# A minibinder for a Jeotgalibaca phosphoribosyltransferase domain-containing protein

Target sequence: MALFHDRQDAGSQLATKLSHYQHQDVVVYALPRGGLPIANEIAHYLSAPLELLITHKIGHPFNTEYAIGAISENGKAIYNPSEIMKVDDDWLMYEEAKLKNEIKRRRLKYKKQDDHPSLIGKTAILVDDGIATGYTMLAAIDDIKKKNPKAIVVAIPVIPEFMAQKLEQAIQEVVTVERTRHYLGAVSAYYEQFNQLSDDDVITSLQFRASTTNS

Starting binder: MNAKEFKAINNVLNARLDELKALQKAGPSEELARQIAIARAIINETFPELREAMEREAREEREANQ

The two are predicted to dock like this:
């Protein structure tokens, strides 16, 4: 059933699908936490800088694990229009502020500042470990557009066909290992090992990358 | 069960679910995992009907304000 052993395996397979970017001016953006191991493999393959693009899902007020949107560090919240019309405006305002504060906390904890305030002339490759509803990636795209990139590419190991088509309307290219009309309902279904990543896992990964690029 | 009753139940269960998740993070246990699974199951079982009720209420409110 599983397409990938783990996120590192998915990243290795996905990186080979990005070979046409090997000689372009690319910056790889990981959506932490799950996107980071995959983005590490891609950035290594492309000899490209790696940055973090921190987003957070927005849950329904009466089912906090049901996503109705997402918010990014520097962008506006993105919502499912049919859900937001049914939700209290004061609750949304409070929730957005709370999640922005959580994103700030994570940025500070990771101690990785974005060294690319502008992407003029550069291609941004946005990476996550999978997409189901796509809200976090749509929020990430909105955030990256503020940097004026030459192109935006989404690199995802597995994606539903309808979501890939939706993203292709907003960006240059979607690159994937598996693009399916018969999505298994959860990203984890495509991985043999899909451990929940902690903030410490992210920090350790960033430190390891720094040590291997500085011989 | 009507929308008001579903909202009240789901508010309590979501607040409890958040509390249980914080407790599990601080000290994992099988009992906390079971309680989390139960809360999730109840929320997810009732949520589709709650969403329909909320949409109906929102539509009726918009029509009344036209």
């Amino acid at each position: 059933m599983a397409l990938f052993h783990d996120r590192q395996d998915a990243g290795s397979q996905l990186a080979t699908k990005l070979s046409h970017y090997q000689h372009q001016d690319v910056v790889v953006y990981a959506l932490p936490r799950g996107g980071l191991p995959i983005a590490n493999e891609i950035a290594h393959y492309l000899s490209a800088p790696l940055e973090l693009l921190i987003t957070h899902k927005i849950g329904h007020p009466f089912n906090t694990e049901y996503a109705i949107g997402a918010i990014s560090e520097n962008g506006k919240a993105i919502y499912n229009p049919s859900e937001i019309m049914k939700v209290d405006d004061d609750w949304l305002m409070y929730e957005e502020a709370k999640l922005k504060n959580e994103i700030k906390r994570r940025r500070l904890k990771y101690k990785k500042q974005d060294d690319h305030p502008s992407l003029i002339g550069k291609t941004a490759i946005l990476v996550d470990d999978g997409i189901a509803t796509g809200y976090t990636m749509l929020a990430a795209i909105d955030d990256i557009k503020k940097k004026n990139p030459k192109a935006i590419v989404v690199a995802i190991p597995v994606i539903p066909e309808f979501m890939a088509q939706k993203l292709e309307q907003a960006i240059q290219e979607v690159v994937t290992v598996e693009r399916t009309r018969h999505y298994l309902g959860a990203v984890s279904a495509y991985y043999e090992q899909f451990n929940q990543l902690s903030d410490d896992d992210v920090i350790t990964s960033l430190q390891f990358r720094a040590s291997t690029t500085n011989s | 069960m009507n929308a008001k009753e579903f909202k009240a139940i789901n508010n309590v269960l979501n607040a409890r679910l958040d509390e249980l998740k914080a407790l599990q993070k601080a000290g994992p246990s099988e009992e906390l995992a079971r309680q989390i699974a139960i809360a999730r199951a109840i929320i997810n079982e009732t949520f589709p009907e709650l969403r329909e009720a909320m949409e109906r209420e929102a539509r009726e409110e918009r029509e009344a304000n036209q």

All structures and mutational effects described here come from computation, not from experiment.

## The two binder helices

Carrying Asn14 to Phe, Phe47 to Trp and Arg62 to Ile, the binder is predicted to interact more weakly than the parent sequence, which is the starting design until a variant improves on it. In the parent, Asn14 on helix 1 hydrogen-bonds to target Phe62 and Thr64, while Phe47 on helix 2 rests against target His60, Asn63 and Tyr66. The binder's Arg62 only grazes target Met85. The variant cannot be placed reliably, perhaps because the larger rings crowd this target loop.

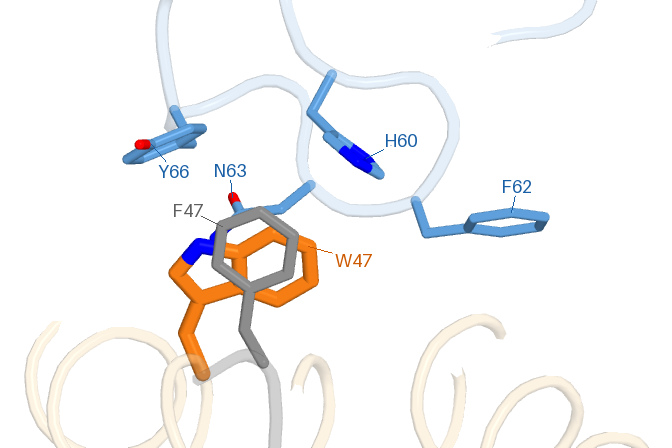
Phe47 to Trp, with the old side chain gray, the new one orange, and target His60, Phe62, Asn63 and Tyr66 blue. In every panel, a dashed line is a polar contact in that particular model; the text counts only contacts that most of the models share.

The Glu52 to Ala variant seems to have about the same predicted affinity as the parent. Neither side chain makes lasting contact with the target from this helix 2 position. The parent stays.

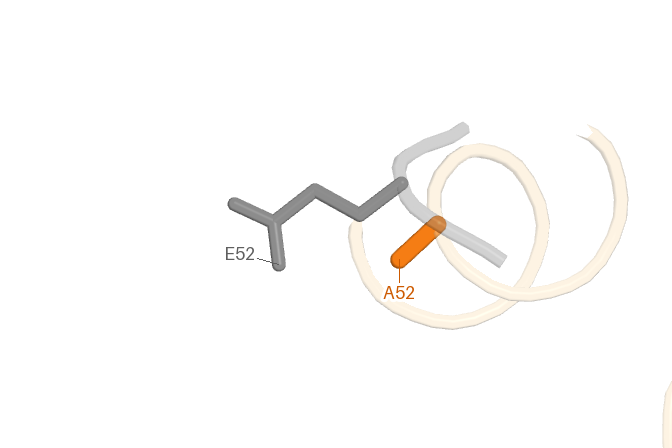
Glu52 to Ala, with no target residue close enough to draw.

The Pro48 to Ala variant probably binds far worse, according to the prediction. Pro48 has no stable target contact, so contacts do not explain why the placement becomes uncertain. Proline restricts the backbone and may shape helix 2 so that neighboring Phe47 meets the target.

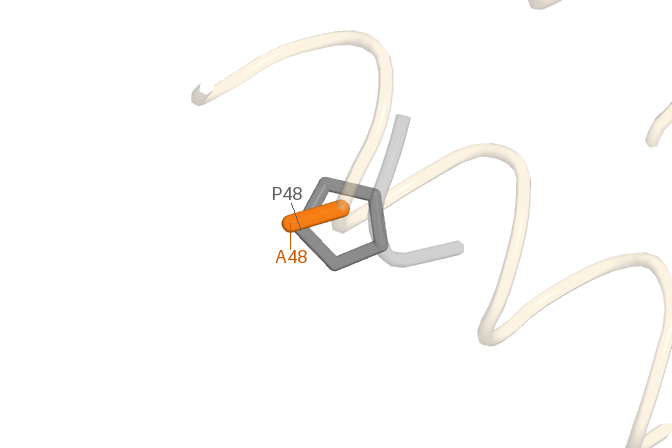
Pro48 to Ala, with no target residue within drawing range.

For Lys7 to Arg with Leu17 to Ile, the computed verdict is unfavorable. On the parent's helix 1, Lys7 lies against target Phe62 and Leu17 against target Glu65. Both mutations preserve chemical character but alter shape, and the variant has no dependable binding geometry. Either could be responsible.

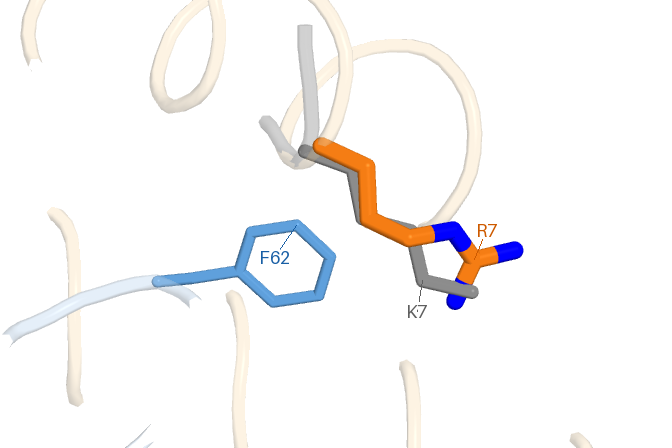
Lys7 to Arg beside target Phe62.

Set against the parent, Glu45 to Arg is predicted to be roughly equivalent and is not kept. This helix 2 position engages no target residue consistently with either charge, which likely explains the tolerance.

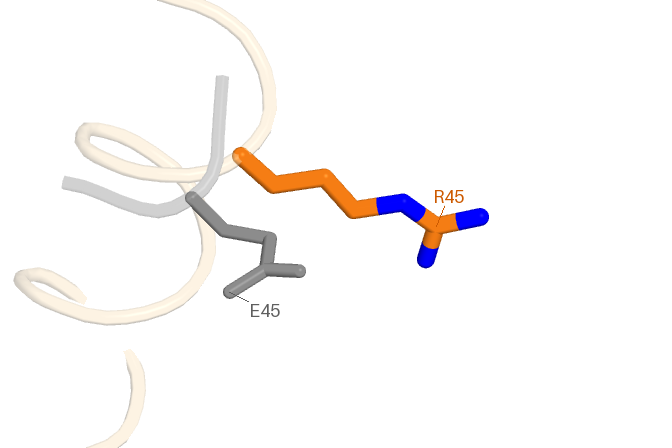
Glu45 to Arg, with no target residue near enough to show.

## Along the target loop from His60 to Tyr66

Given Asn10 to Phe and Phe47 to Leu, the variant is expected to fall far short of the parent. Asn10 on helix 1 normally hydrogen-bonds to the backbone of target Phe62. Phenylalanine cannot do that, and leucine lacks the broad ring that Phe47 presents to the loop. With no trustworthy model of the complex, their effects cannot be separated.

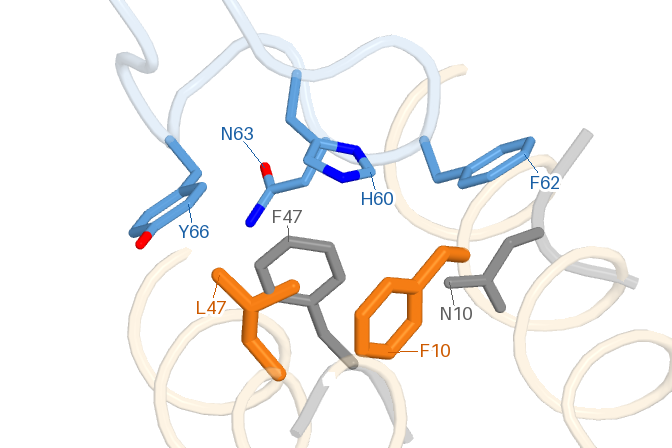
Phe47 to Leu and Asn10 to Phe, with target His60, Phe62, Asn63 and Tyr66.

Carrying Lys7 to Gln and Leu50 to Met, the binder forms a much weaker predicted interaction. Lys7 and Leu50 reach target Phe62 from different helices. A shorter polar side chain and a more flexible nonpolar one may enclose its ring less well, although the variant's position is too uncertain to tell.

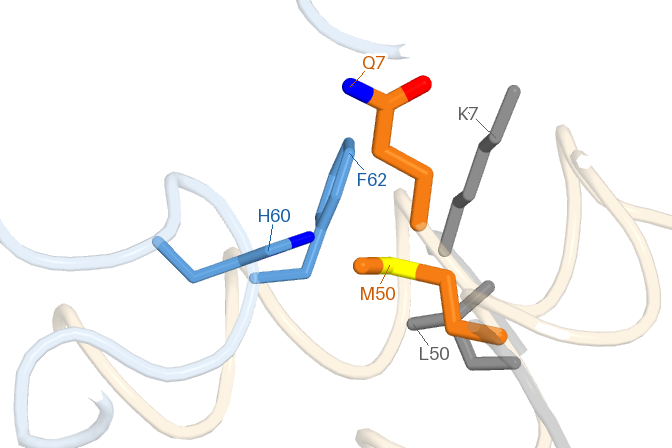
Lys7 to Gln and Leu50 to Met near target His60 and Phe62, with the variant laid onto the parent's pose.

With Asn14 to Tyr and Asn44 to Ser, predicted affinity appears far lower, and no clear binding mode emerges. Both asparagines supply hydrogen bonds in the parent, Asn44 from helix 2 to target Asn63. Tyrosine may be too bulky to replace an amide against the loop's backbone, and serine too short to reach.

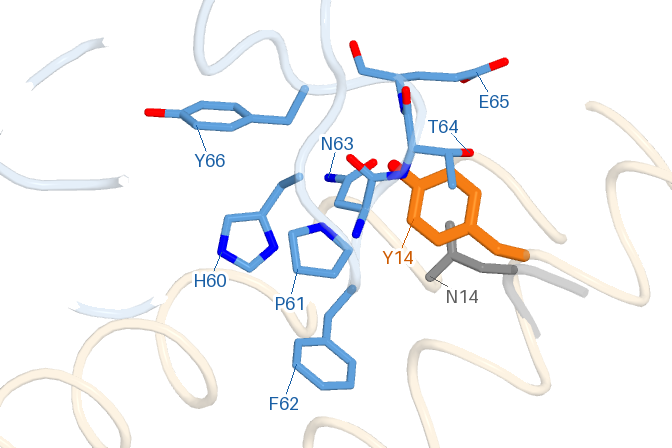
Asn14 to Tyr, laid onto the parent's pose, beside target residues His60 through Tyr66.

The variant combining Lys7 to Glu with Leu17 to Ile probably binds worse, as modelled. Ile17 still meets target Glu65, but Glu7 leaves target Phe62 and the binder shifts. Asn10 and Asn14 lose their hydrogen bonds to that residue's backbone, and Asn11 loses its packing there. New contacts from Asn10, Glu30 and Ile43 to target Asn63, Gln193 and Glu65, respectively, apparently do not compensate.

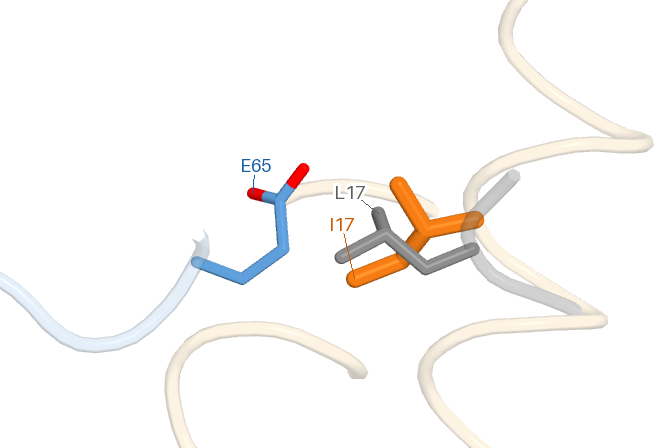
Leu17 to Ile beside target Glu65, with the old binder laid onto the new pose.

## The charged side chains around the loop

For Lys7 to Glu, Arg51 to Met and Arg62 to Glu, the predicted verdict is unfavorable. Glu7 stays against target Phe62 this time, while the binder's Glu62 gives up the faint contact with target Met85. Arg51 on helix 2 forms a hydrogen bond to target Tyr66 and a salt bridge to target Glu83, though it sits near the like-charged target Lys86. Met51 trades these for nonpolar contact with target His60 and Phe62. Asn11 and Met54 also lose some packing.

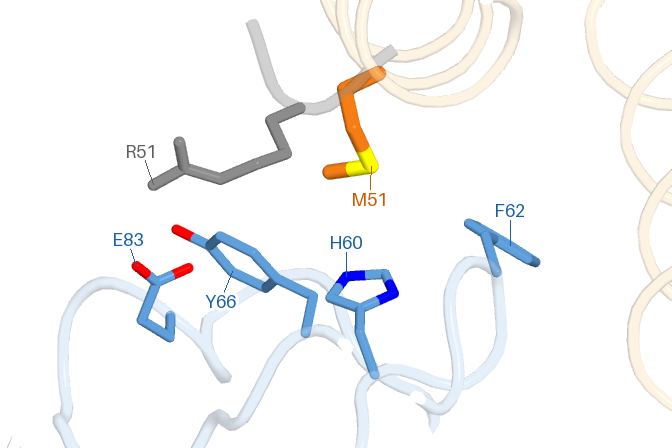
Arg51 to Met with target His60, Phe62, Tyr66 and Glu83.

Compared with the parent, Asp18 to Leu with Arg51 to Met is computed to be about equal and is not adopted. On helix 1, Leu18 settles against target Thr64, which Asp18 only brushes. Met51 contacts target His60, and Asn11 and Met54 lose the same packing as before. Arg51's polar bonds thus look replaceable, perhaps offset by added packing and relief of the repulsion from target Lys86.

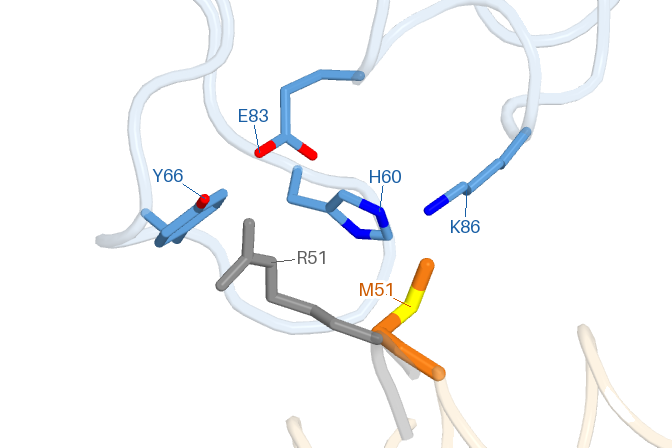
Arg51 to Met with target His60, Tyr66, Glu83 and Lys86.

Given Arg40 to Leu, the binder is expected to fall well below the parent, and its placement becomes unreliable. Arg40 on helix 2 lies along target Glu65 and forms a salt bridge with it. Leucine offers neither the reach nor the charge, so this single mutation suggests the pairing is an anchor.

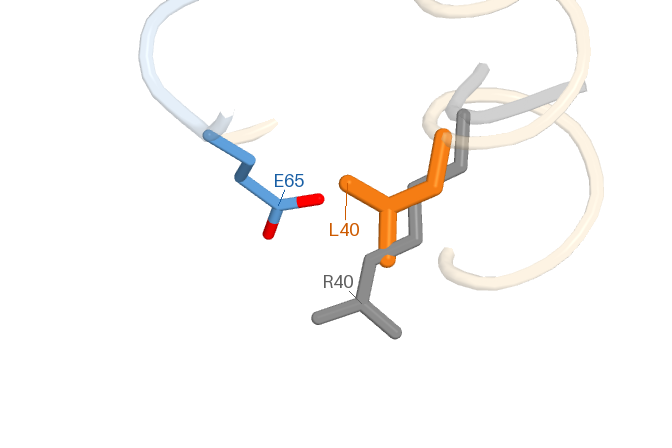
Arg40 to Leu near target Glu65, with the variant laid onto the parent's pose.

Carrying Glu55 to Asp and Ala58 to Glu, the binder forms a stronger predicted interaction and becomes the new parent sequence. On helix 2, the shorter Asp55 keeps the salt bridge to target Lys86 but not the packing, and position 58 has no persistent contact before or after. Asn44 loses its hydrogen bond, and Met54 leaves target His60 and Phe62. These contacts do not explain the gain, though extra negative charge near target Lys86 may help.

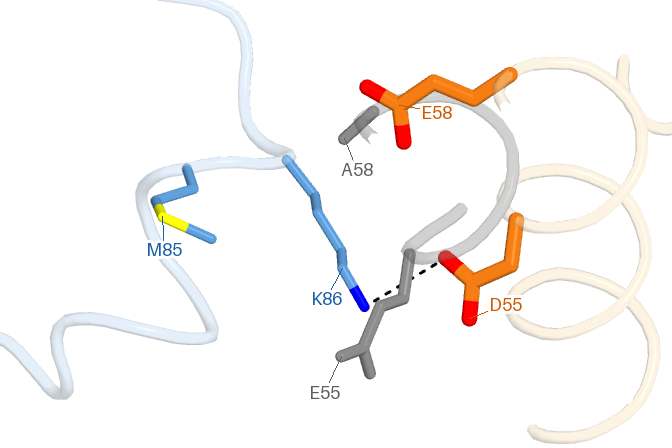
Glu55 to Asp and Ala58 to Glu, with target Met85 and Lys86.

## Helix 1 beside target Phe62

The Asn11 to Gly variant seemingly has lower predicted affinity than this parent. Asn11 rests against target Phe62, whereas glycine scarcely reaches it. Removing the side chain likely uncovers the ring and may also loosen the helix.

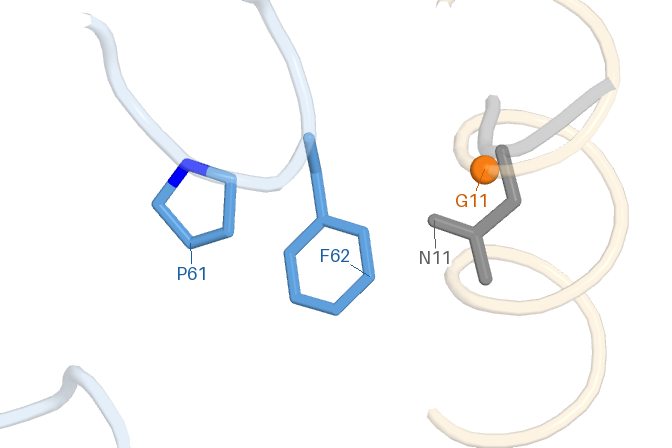
Asn11 to Gly beside target Pro61 and Phe62.

The variant with Asn10 to Tyr, Asn14 to Asp and Lys25 to Ile is predicted to bind much worse, with no credible placement. In the parent, Asn10 both touches and hydrogen-bonds to target Phe62, and Lys25 sits near the like-charged target Arg33. Any relief from removing that charge appears outweighed. Tyrosine may be too large, and aspartate, though shaped like Asn14, cannot donate hydrogen bonds to the target backbone.

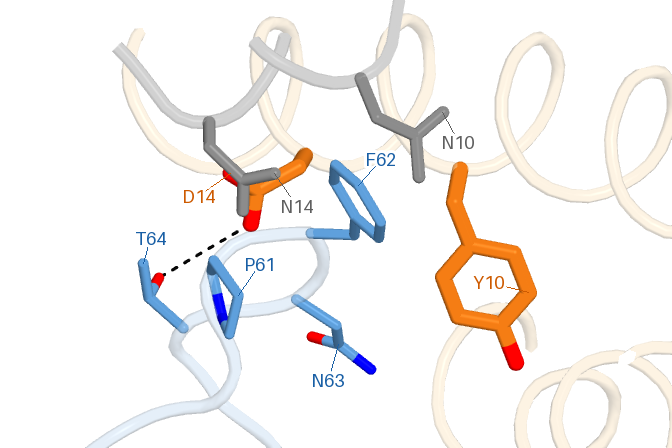
Asn14 to Asp and Asn10 to Tyr, with target Pro61, Phe62, Asn63 and Thr64.

For Asn11 to Leu, Glu52 to Ala and Met54 to Glu, the computed verdict is favorable, and all three enter the parent sequence. Leu11 keeps the contact with target Phe62, now with a nonpolar side chain suited to the ring. Position 52 stays uninvolved, and Glu54, like Met54, only skims target Lys86. Asp18 gains a hydrogen bond to target Thr64, and Glu58 a salt bridge to target Lys86. Leu11 plausibly contributes, but its share is not isolated.

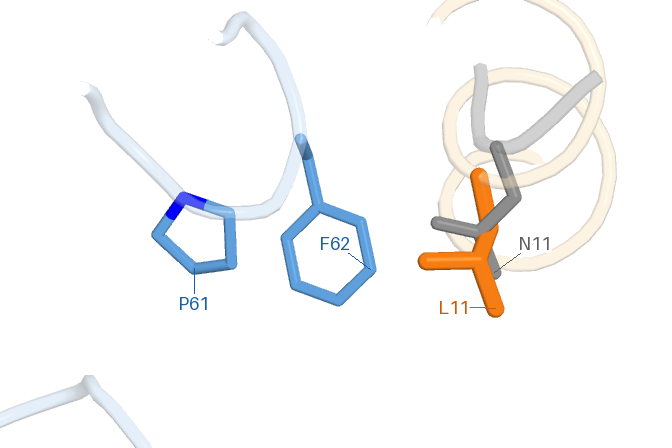
Asn11 to Leu beside target Pro61 and Phe62.

Measured against this parent in the model, Asn10 to Leu is predicted to bind better and is kept. Leucine gives up the hydrogen bond to the backbone of target Phe62 but retains the packing. A medium-sized nonpolar group apparently suits this spot better than an amide, while the aromatic replacements, tested only alongside other mutations, may be too big.

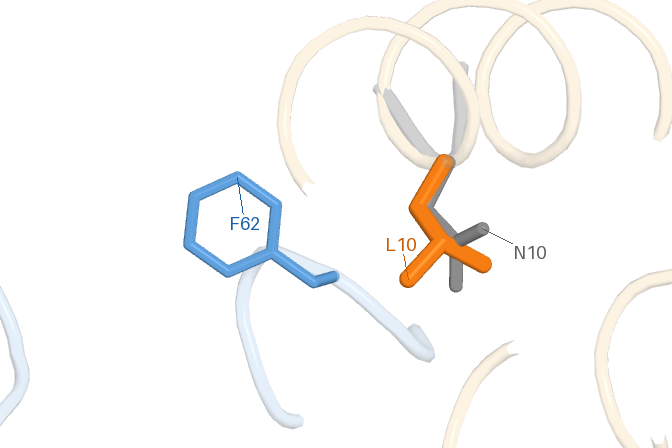
Asn10 to Leu beside target Phe62.

## What this target wants

The best design carries Leu10, Leu11, Ala52, Glu54, Asp55 and Glu58, and is predicted to bind far better than the start, with a confidently modelled interface.

Final binder: MNAKEFKAILLVLNARLDELKALQKAGPSEELARQIAIARAIINETFPELRAAEDREEREEREANQ

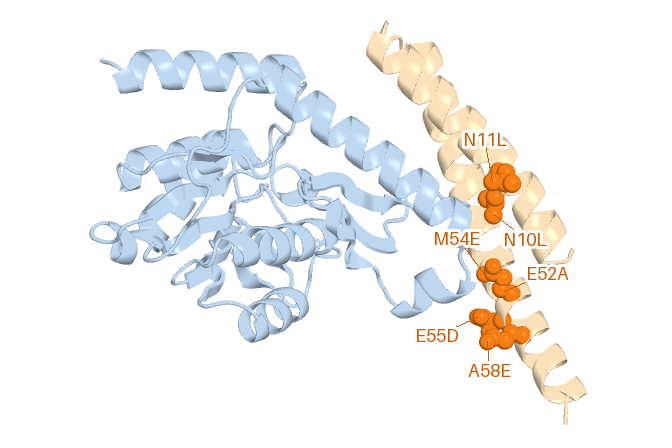
The whole final complex, with the target pale blue, the binder pale orange and side chains that differ from the start as orange spheres.

The predictions favor a nonpolar enclosure for target Phe62, built from Leu10, Leu11, Phe47, Leu50 and the hydrocarbon stem of Lys7. Phe47 also covers target His60, Asn63 and Tyr66, with Ile43 against target Asn63. Beside this cluster, they favor a small, neutral amide, Asn14, to hydrogen-bond with the loop.

They also favor complementary charges. Arg40 and Lys21 pair with target Glu65, supported by Leu17, while Asp55 and Glu58 pair with target Lys86. Arg51 pairs with target Glu83 but appears more negotiable, and positions 45 and 52 tolerate the changes tried.

The clearest things to avoid, on these predictions, are leucine in place of Arg40, alanine in place of Pro48 and glycine at position 11. Aromatic rings at position 10 and replacements for Lys7, Asn14, Leu17 or Phe47 also look risky, although that evidence comes only from combined mutations.